The target was a YkgJ family cysteine cluster protein from the TACK group.

Target sequence: MAEFRCLGCARCCSSLLVPVTRVDLARWIAVGRFDVAASVVEVRGLEALRFGSTLIYALPHDERGRCLYLVDGRCSIYKVKPLVCDIFPFAYDHAADRLDLHPWALARCEAIAKGFSEVRVEERGRLLAEARTVSRELRRVDEVKGEYEQLIEEARRRAGRTLNTLSARHKPSPFLGL

Starting binder: MKVIFETTVDRDNAEEDMEKFILEALKKHPDLKVSDIYGFFIIEEDGNHIILEFRIKDKTFKFELDKKGILRLMIDD

The two are predicted to dock like this:
């Protein structure tokens, strides 16, 4: 068994929905990536319910259902990737307060299949803190929708364009994309 | 496992029915709320049979969707 190391297969970026937190939005605004913050889209329904809200905000997908920021097999926003992408392939077990392997990663991630499945010891505390933050943030979106809207609108003004055609609604609805 | 809801759905649009069933289950359990939902897991048995497991607080639920479009929501006692 070896510590996790991404092998660059891009399967997760090709299919998974990437929820966004207020921490992500604020960080993108602070570092001047208004384009990323401006591009997030509303997601409702089953996809939102699985995070404990009736509404979440997520990175947009292209018309093929892939993350908009997957470019030539690589993440074009890697240096400022969302917390969820930093935590992946691990998922937070809220009841146990523990990082586990994400079920999708167990089924689909090449690195996991090759045995690169352990949390790096020096990163464990940081990743757990991020996971707690993501869990808390996503379960509160219904409560704090106005704060998301304010951050997104500020980013859109600062970016100087409208992203009306972007959507996570290119129905990627294979349940395997969760 | 106890079946709570069962119906026939369009497999290509089953997500709307799953959403409805979750919300109906919450109505029947007034101590549970949307913010208690977590732990979504997809288990695919044979390519024609989808099982989705999730938790609401300390209760485990499963959706089962077979190739005929029969959707079940089950609770784990």
């Amino acid at each position: 068994m070896a510590e996790f190391r991404c092998l660059g297969c891009a399967r997760c970026c090709s299919s998974l929905l990437v929820p966004v937190t207020r921490v992500d939005l604020a960080r993108w605004i602070a570092v001047g990536r208004f384009d990323v913050a401006a591009s997030v889209v509303e997601v409702r329904g089953l996809e939102a319910l699985r995070f404990g809200s009736t509404l979440i905000y997520a990175l947009p997908h292209d018309e093929r259902g892939r993350c908009l920021y997957l470019v030539d097999g690589r993440c074009s926003i890697y240096k400022v990737k969302p917390l969820v992408c930093d935590i992946f392939p691990f998922a937070y077990d809220h009841a146990a307060d523990r990082l586990d392997l994400h079920p999708w990663a167990l089924a689909r991630c090449e690195a996991i299949a090759k045995g690169f499945s352990e949390v790096r010891v020096e990163e464990r505390g940081r990743l757990l803190a991020e996971a707690r933050t993501v869990s808390r943030e996503l379960r509160r979106v219904d409560e704090v929708k106005g704060e998301y809207e304010q951050l997104i609108e500020e980013a859109r003004r600062r970016a100087g364009r409208t992203l009306n055609t972007l959507s996570a609604r290119h129905k990627p609805s294979p349940f395997l994309g969760l | 496992m106890k079946v709570i809801f069962e119906t026939t759905v369009d497999r290509d649009n089953a997500e709307e029915d799953m959403e409805k069933f979750i919300l109906e289950a919450l109505k029947k359990h007034p101590d549970l709320k949307v913010s208690d939902i977590y732990g979504f897991f997809i288990i695919e048995e044979d390519g024609n049979h989808i099982i989705l497991e999730f938790r609401i607080k300390d209760k485990t639920f499963k959706f089962e969707l077979d190739k005929k479009g029969i959707l079940r929501l089950m609770i784990d006692d």

All structures were computed, and each edit's effect was inferred from the predicted interface rather than measured.

## Mutant 1: F41Y

With F41Y, the complex was predicted to form more readily. On the binder's second strand, phenylalanine had touched only the target's Pro103, whereas tyrosine also met Ala91 and His102. The added hydroxyl may have extended the ring's reach across this partly polar patch. This mutant became the template.

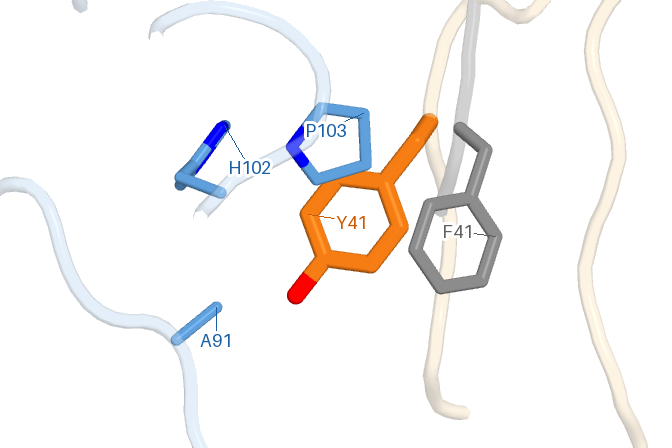
F41Y beside target Ala91, His102 and Pro103, with the old side chain gray, the new one orange and target residues blue. The close-ups each come from a single predicted structure, whose polar contacts are dashed; the text counts only contacts that most of the models share.

## Mutant 2: I42V

I42V was thought to leave the binder better able to bind, and was carried forward. Both side chains at this second-strand position lay against the target's Phe175, so the contacts did not explain the gain. Valine, one carbon smaller, may simply have fitted more easily.

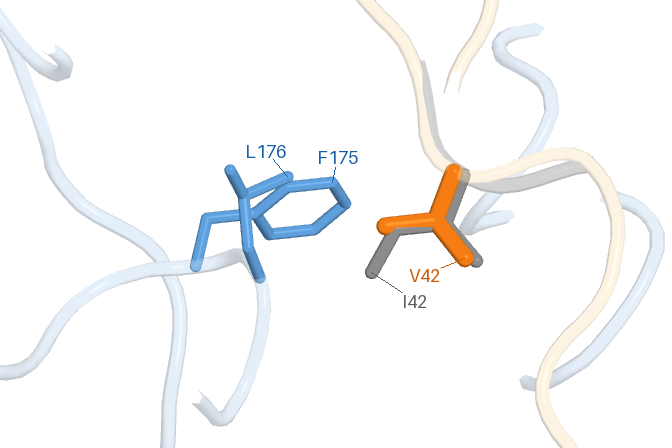
I42V near target Phe175 and Leu176.

## Mutant 3: D12Q, I37F, V42I

In silico, D12Q, I37F and V42I together lowered affinity sharply. The binder's loop residue Ile37 had rested on target Leu49, but phenylalanine only grazed that residue and several others. Binder Gln12 lost a faint contact with target Leu178, and Ile42 met Pro103 instead of Phe175. The binder shifted, pulling its Phe40 off target Leu46 and Arg50. No single edit could be blamed.

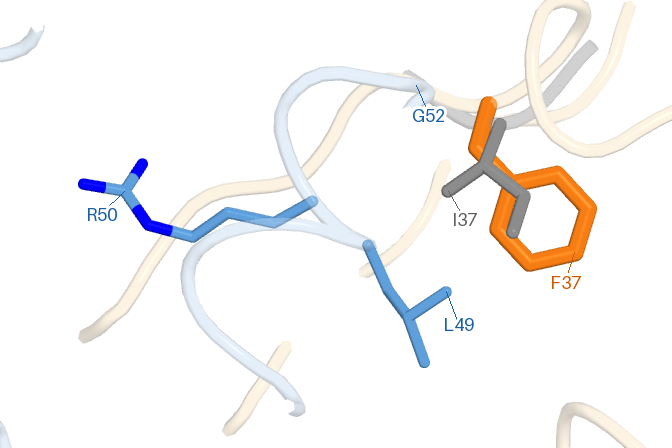
I37F near target Leu49, Arg50 and Gly52.

## Mutant 4: I37R

For predicted binding, I37R was very harmful. The binder's contact between Ile37 and target Leu49 gave way to a complex that could not be placed reliably. A long, positively charged side chain probably suited neither that leucine nor the neighboring target Arg50.

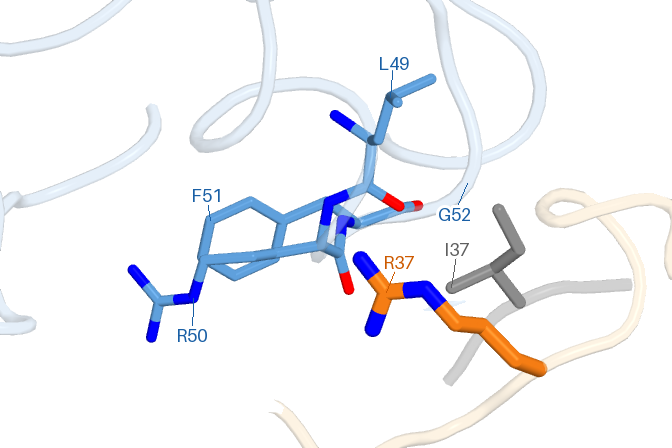
I37R, laid onto the template's pose, near target Leu49, Arg50, Phe51 and Gly52.

## Mutant 5: I37F, V42M, I50A

The binder bearing I37F, V42M and I50A was modelled to engage far less tightly than the template. Its Phe37 again only brushed target Leu49. Met42 kept the contact with target Phe175, while third-strand Ala50 moved from Leu178 to Phe175. A new salt bridge between binder Arg55 and target Asp93 did not compensate. Bulk at position 37 was a recurring suspect, though never tested alone as phenylalanine.

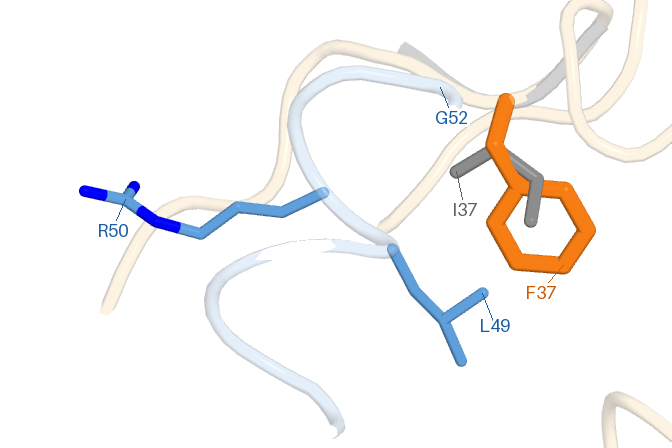
I37F beside target Leu49, Arg50 and Gly52.

## Mutant 6: Y41F

Y41F rendered the binder less potent than the template in the prediction. Without its hydroxyl, the ring kept target Pro103 but lost His102. This mirrored the first mutant and supported the value of tyrosine's extra reach.

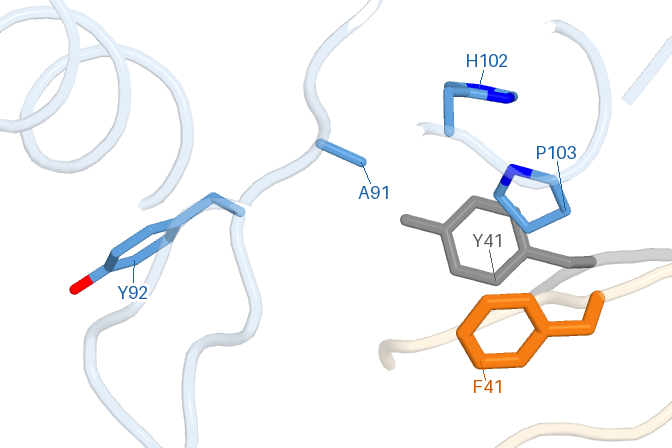
Y41F near target Ala91, Tyr92, His102 and Pro103.

## Mutant 7: E45P, L52I, L65R

With E45P, L52I and L65R, the complex was expected to form much less readily. Proline removed the salt bridge from binder Glu45 to target Arg108 and may have distorted the second strand. On the fourth strand, Arg65 lost leucine's faint touch on target Leu178, while binder position 52 had no stable contact either way. The pose moved, and the three effects could not be separated.

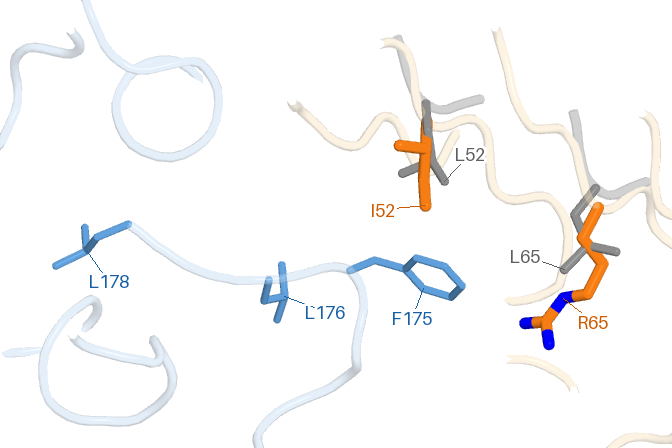
L52I and L65R with target Phe175, Leu176 and Leu178.

## Mutant 8: E15A, V34I, L65F

E15A, V34I and L65F were thought to leave the binder far less able to bind. On its first helix, Ala15 kept target Leu46 and Pro174 but lost Leu178. In the loop, Ile34 held target Gly52, Ser53 and Thr54 but lost Leu49. Binder Phe65 reached target Phe175, yet the pose shifted and binder Tyr41 left target His102. The new aromatic contact apparently could not offset these losses.

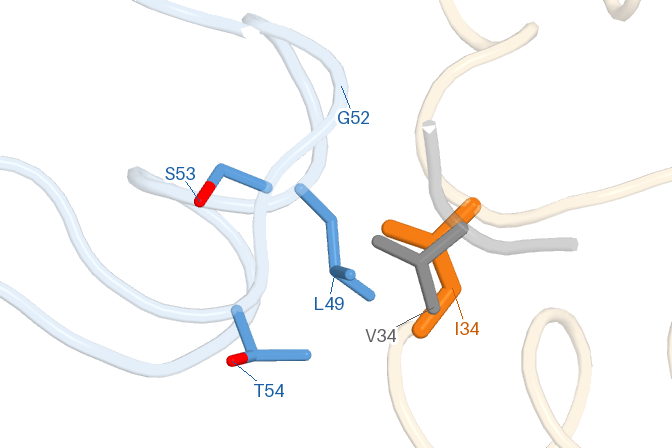
V34I near target Leu49, Gly52, Ser53 and Thr54.

## Mutant 9: E19K, F40Y, I50H

In silico, E19K, F40Y and I50H lowered affinity greatly. Each removed a binder contact with a target leucine: helical Lys19 lost Leu49, His50 lost Leu178, and loop Tyr40 left Leu46 and Arg50 for Pro103. The shifted binder gained backbone hydrogen bonds to target Gly52, which seemed a poor exchange for the nonpolar packing.

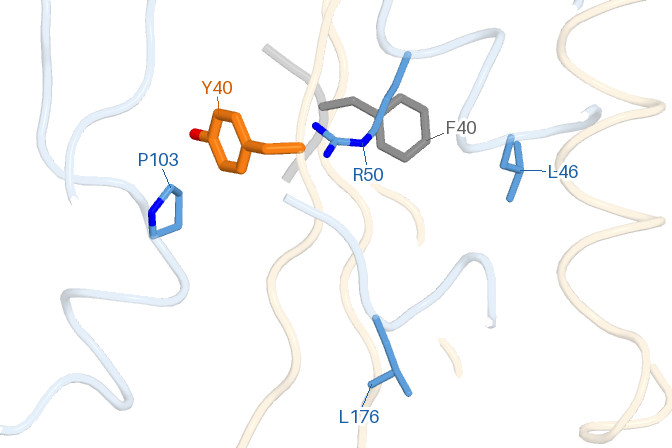
F40Y with target Leu46, Arg50, Pro103 and Leu176.

## Mutant 10: V34S

V34S was harmful to predicted binding. Binder Val34 had covered target Leu49, Gly52, Ser53 and Thr54, whereas serine only skimmed the first two. The small polar side chain probably left this patch underfilled, and gains elsewhere, including a salt bridge from binder Glu15 to target Lys171, did not make up for it.

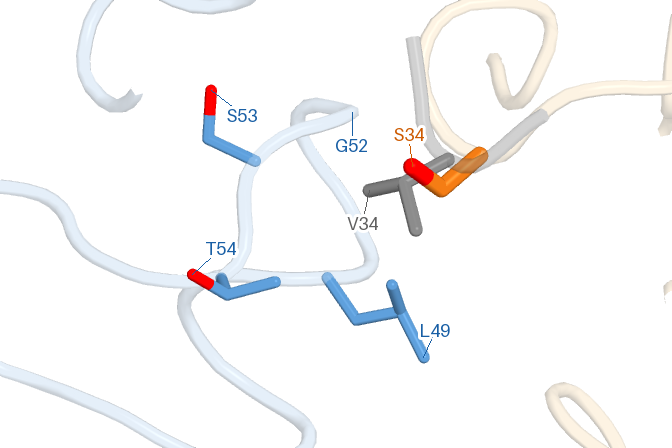
V34S beside target Leu49, Gly52, Ser53 and Thr54.

## Mutant 11: E15W

The binder bearing E15W was predicted to engage far less tightly than the template. Tryptophan kept target Leu46 and Leu178 but lost Pro174, and binder Ile37 came away from target Leu49. The large ring may have crowded the junction between the binder's helix and the target.

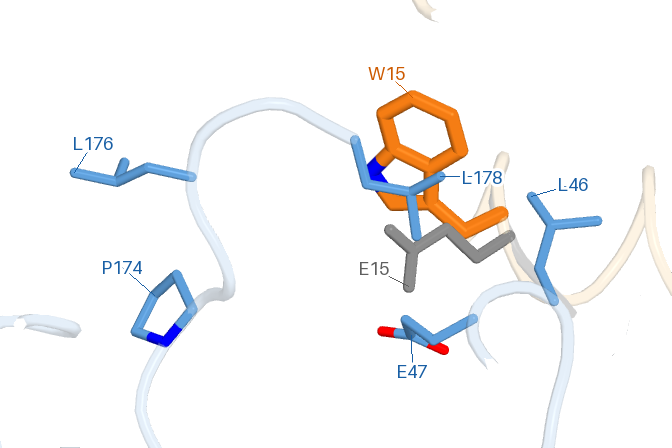
E15W near target Leu46, Glu47, Pro174, Leu176 and Leu178.

## Mutant 12: F40D

F40D left the binder much less potent in the model. Phenylalanine had lain against target Leu46 and Arg50, but aspartate merely brushed Arg50, with no salt bridge despite the opposite charge. The pose shifted, separating binder Ile37 from target Leu49 and binder Tyr41 from target Pro103. Nonpolar bulk at position 40 appeared to steady the surrounding contacts.

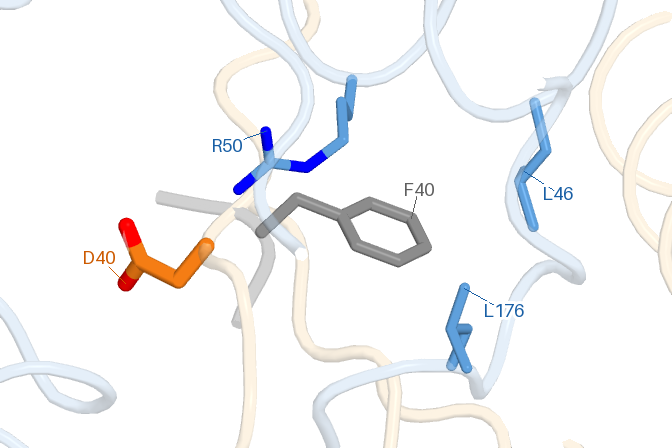
F40D near target Leu46, Arg50 and Leu176.

## Mutant 13: V34L, Y38F, L52P

With V34L, Y38F and L52P, the complex was predicted to form far less readily. In the binder's loop, Leu34 lost target Thr54, and Phe38 kept His94 but lost Ala95. Binder position 52 still had no lasting contact, but proline, which lacks a backbone NH, may have disrupted the third strand. The pose moved and binder Ile37 lost target Leu49, with no edit isolated as the cause.

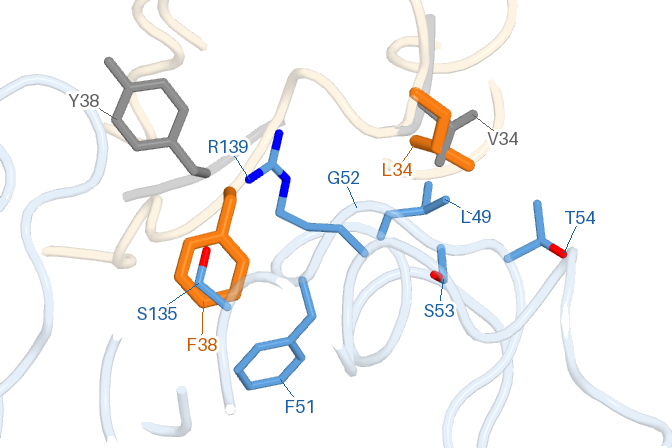
V34L and Y38F with target Leu49, Phe51, Gly52, Ser53, Thr54, Ser135 and Arg139.

## Mutant 14: M18L

M18L was thought to leave the binder much less able to bind. This helix position touched target Leu46 both before and after, but binder Ile37 and Tyr38 lost target Leu49 and Ala95, respectively. Branched leucine may have fitted less well than flexible methionine and disturbed the loop indirectly.

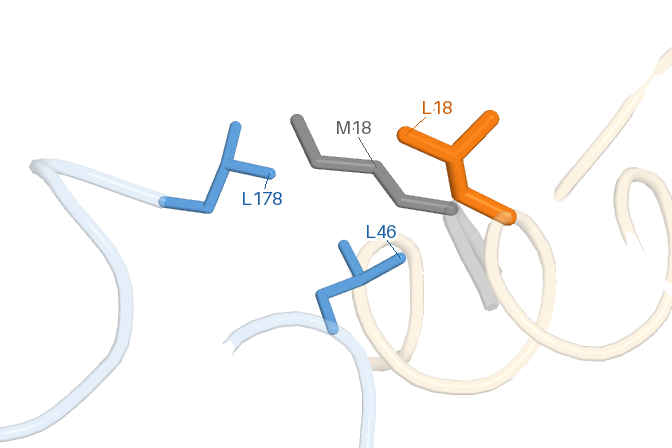
M18L near target Leu46 and Leu178.

## Mutant 15: L23Y, S35K, F40M

In silico, L23Y, S35K and F40M raised affinity, and all three entered the template. On the binder's helix, Tyr23 turned a glancing contact with target Leu49 into proper packing. In the loop, Lys35 settled against target Arg139, which serine had only grazed, presumably using its hydrocarbon stem since both are positively charged. Met40 kept target Leu46 and Arg50 and added a backbone hydrogen bond with Arg50. The credit belonged to the set.

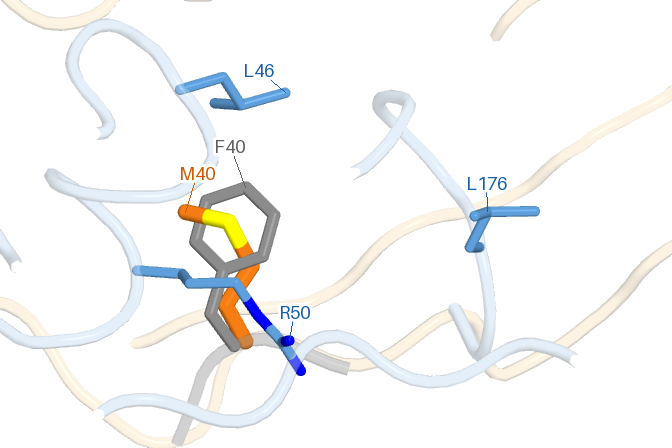
F40M beside target Leu46, Arg50 and Leu176.

## Mutant 16: E15N

For predicted binding, E15N was essentially inconsequential, and the template kept glutamate. Asparagine retained target Leu46 and gave up Pro174, suggesting that neither the charge nor that second contact was essential in this template.

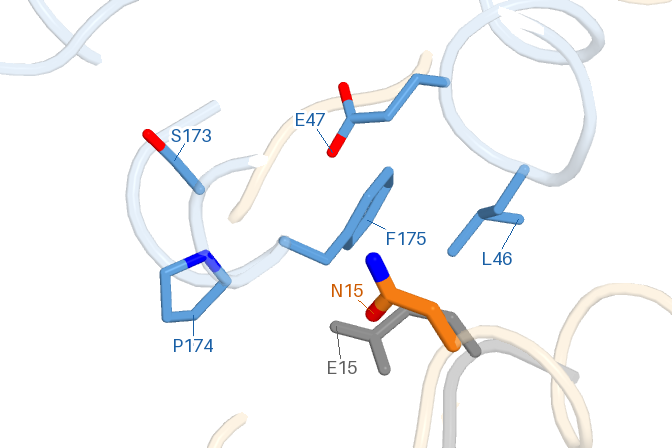
E15N near target Leu46, Glu47, Ser173, Pro174 and Phe175.

## The final design

Mutant 15 was the best overall, carrying L23Y, S35K, F40M, F41Y and I42V. It was predicted to bind far better than the starting binder, with a confidently modelled interface.

Final binder: MKVIFETTVDRDNAEEDMEKFIYEALKKHPDLKVKDIYGMYVIEEDGNHIILEFRIKDKTFKFELDKKGILRLMIDD

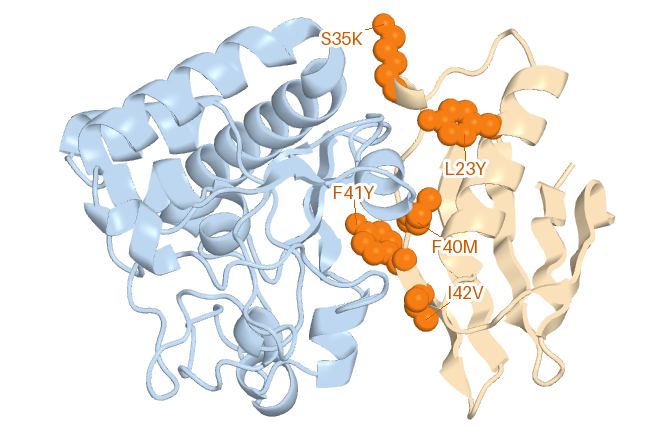
The final complex, with the target pale blue, the binder pale orange and side chains that differ from the start as orange spheres.

## What the target wanted

The predictions favored nonpolar cover over the target's Leu46 and Leu49. Binder Glu15, Met18 and Met40 met Leu46, while Glu19, Ile22, Tyr23, Val34 and Ile37 surrounded Leu49. Valine at 34 and isoleucine at 37 fared best, as did flexible methionine at 18. Position 40 suited methionine or phenylalanine, and position 15 accepted a medium-sized polar residue.

Beyond that patch, the models favored binder Tyr41 against target His102 and Pro103, and a compact Val42 near target Phe175 and Leu178. Binder Tyr38 on target His94 and Ala95, and Lys35 on Arg139, completed the interface, though neither was tested alone.

The predictions disfavored arginine at binder position 37, aspartate at 40, serine at 34, tryptophan at 15 and leucine at 18. Phenylalanine at 37 and prolines in the strands appeared only in poorly performing combinations, so they remained suspects. New polar contacts did not rescue mutants that had lost their packing on the target's leucines.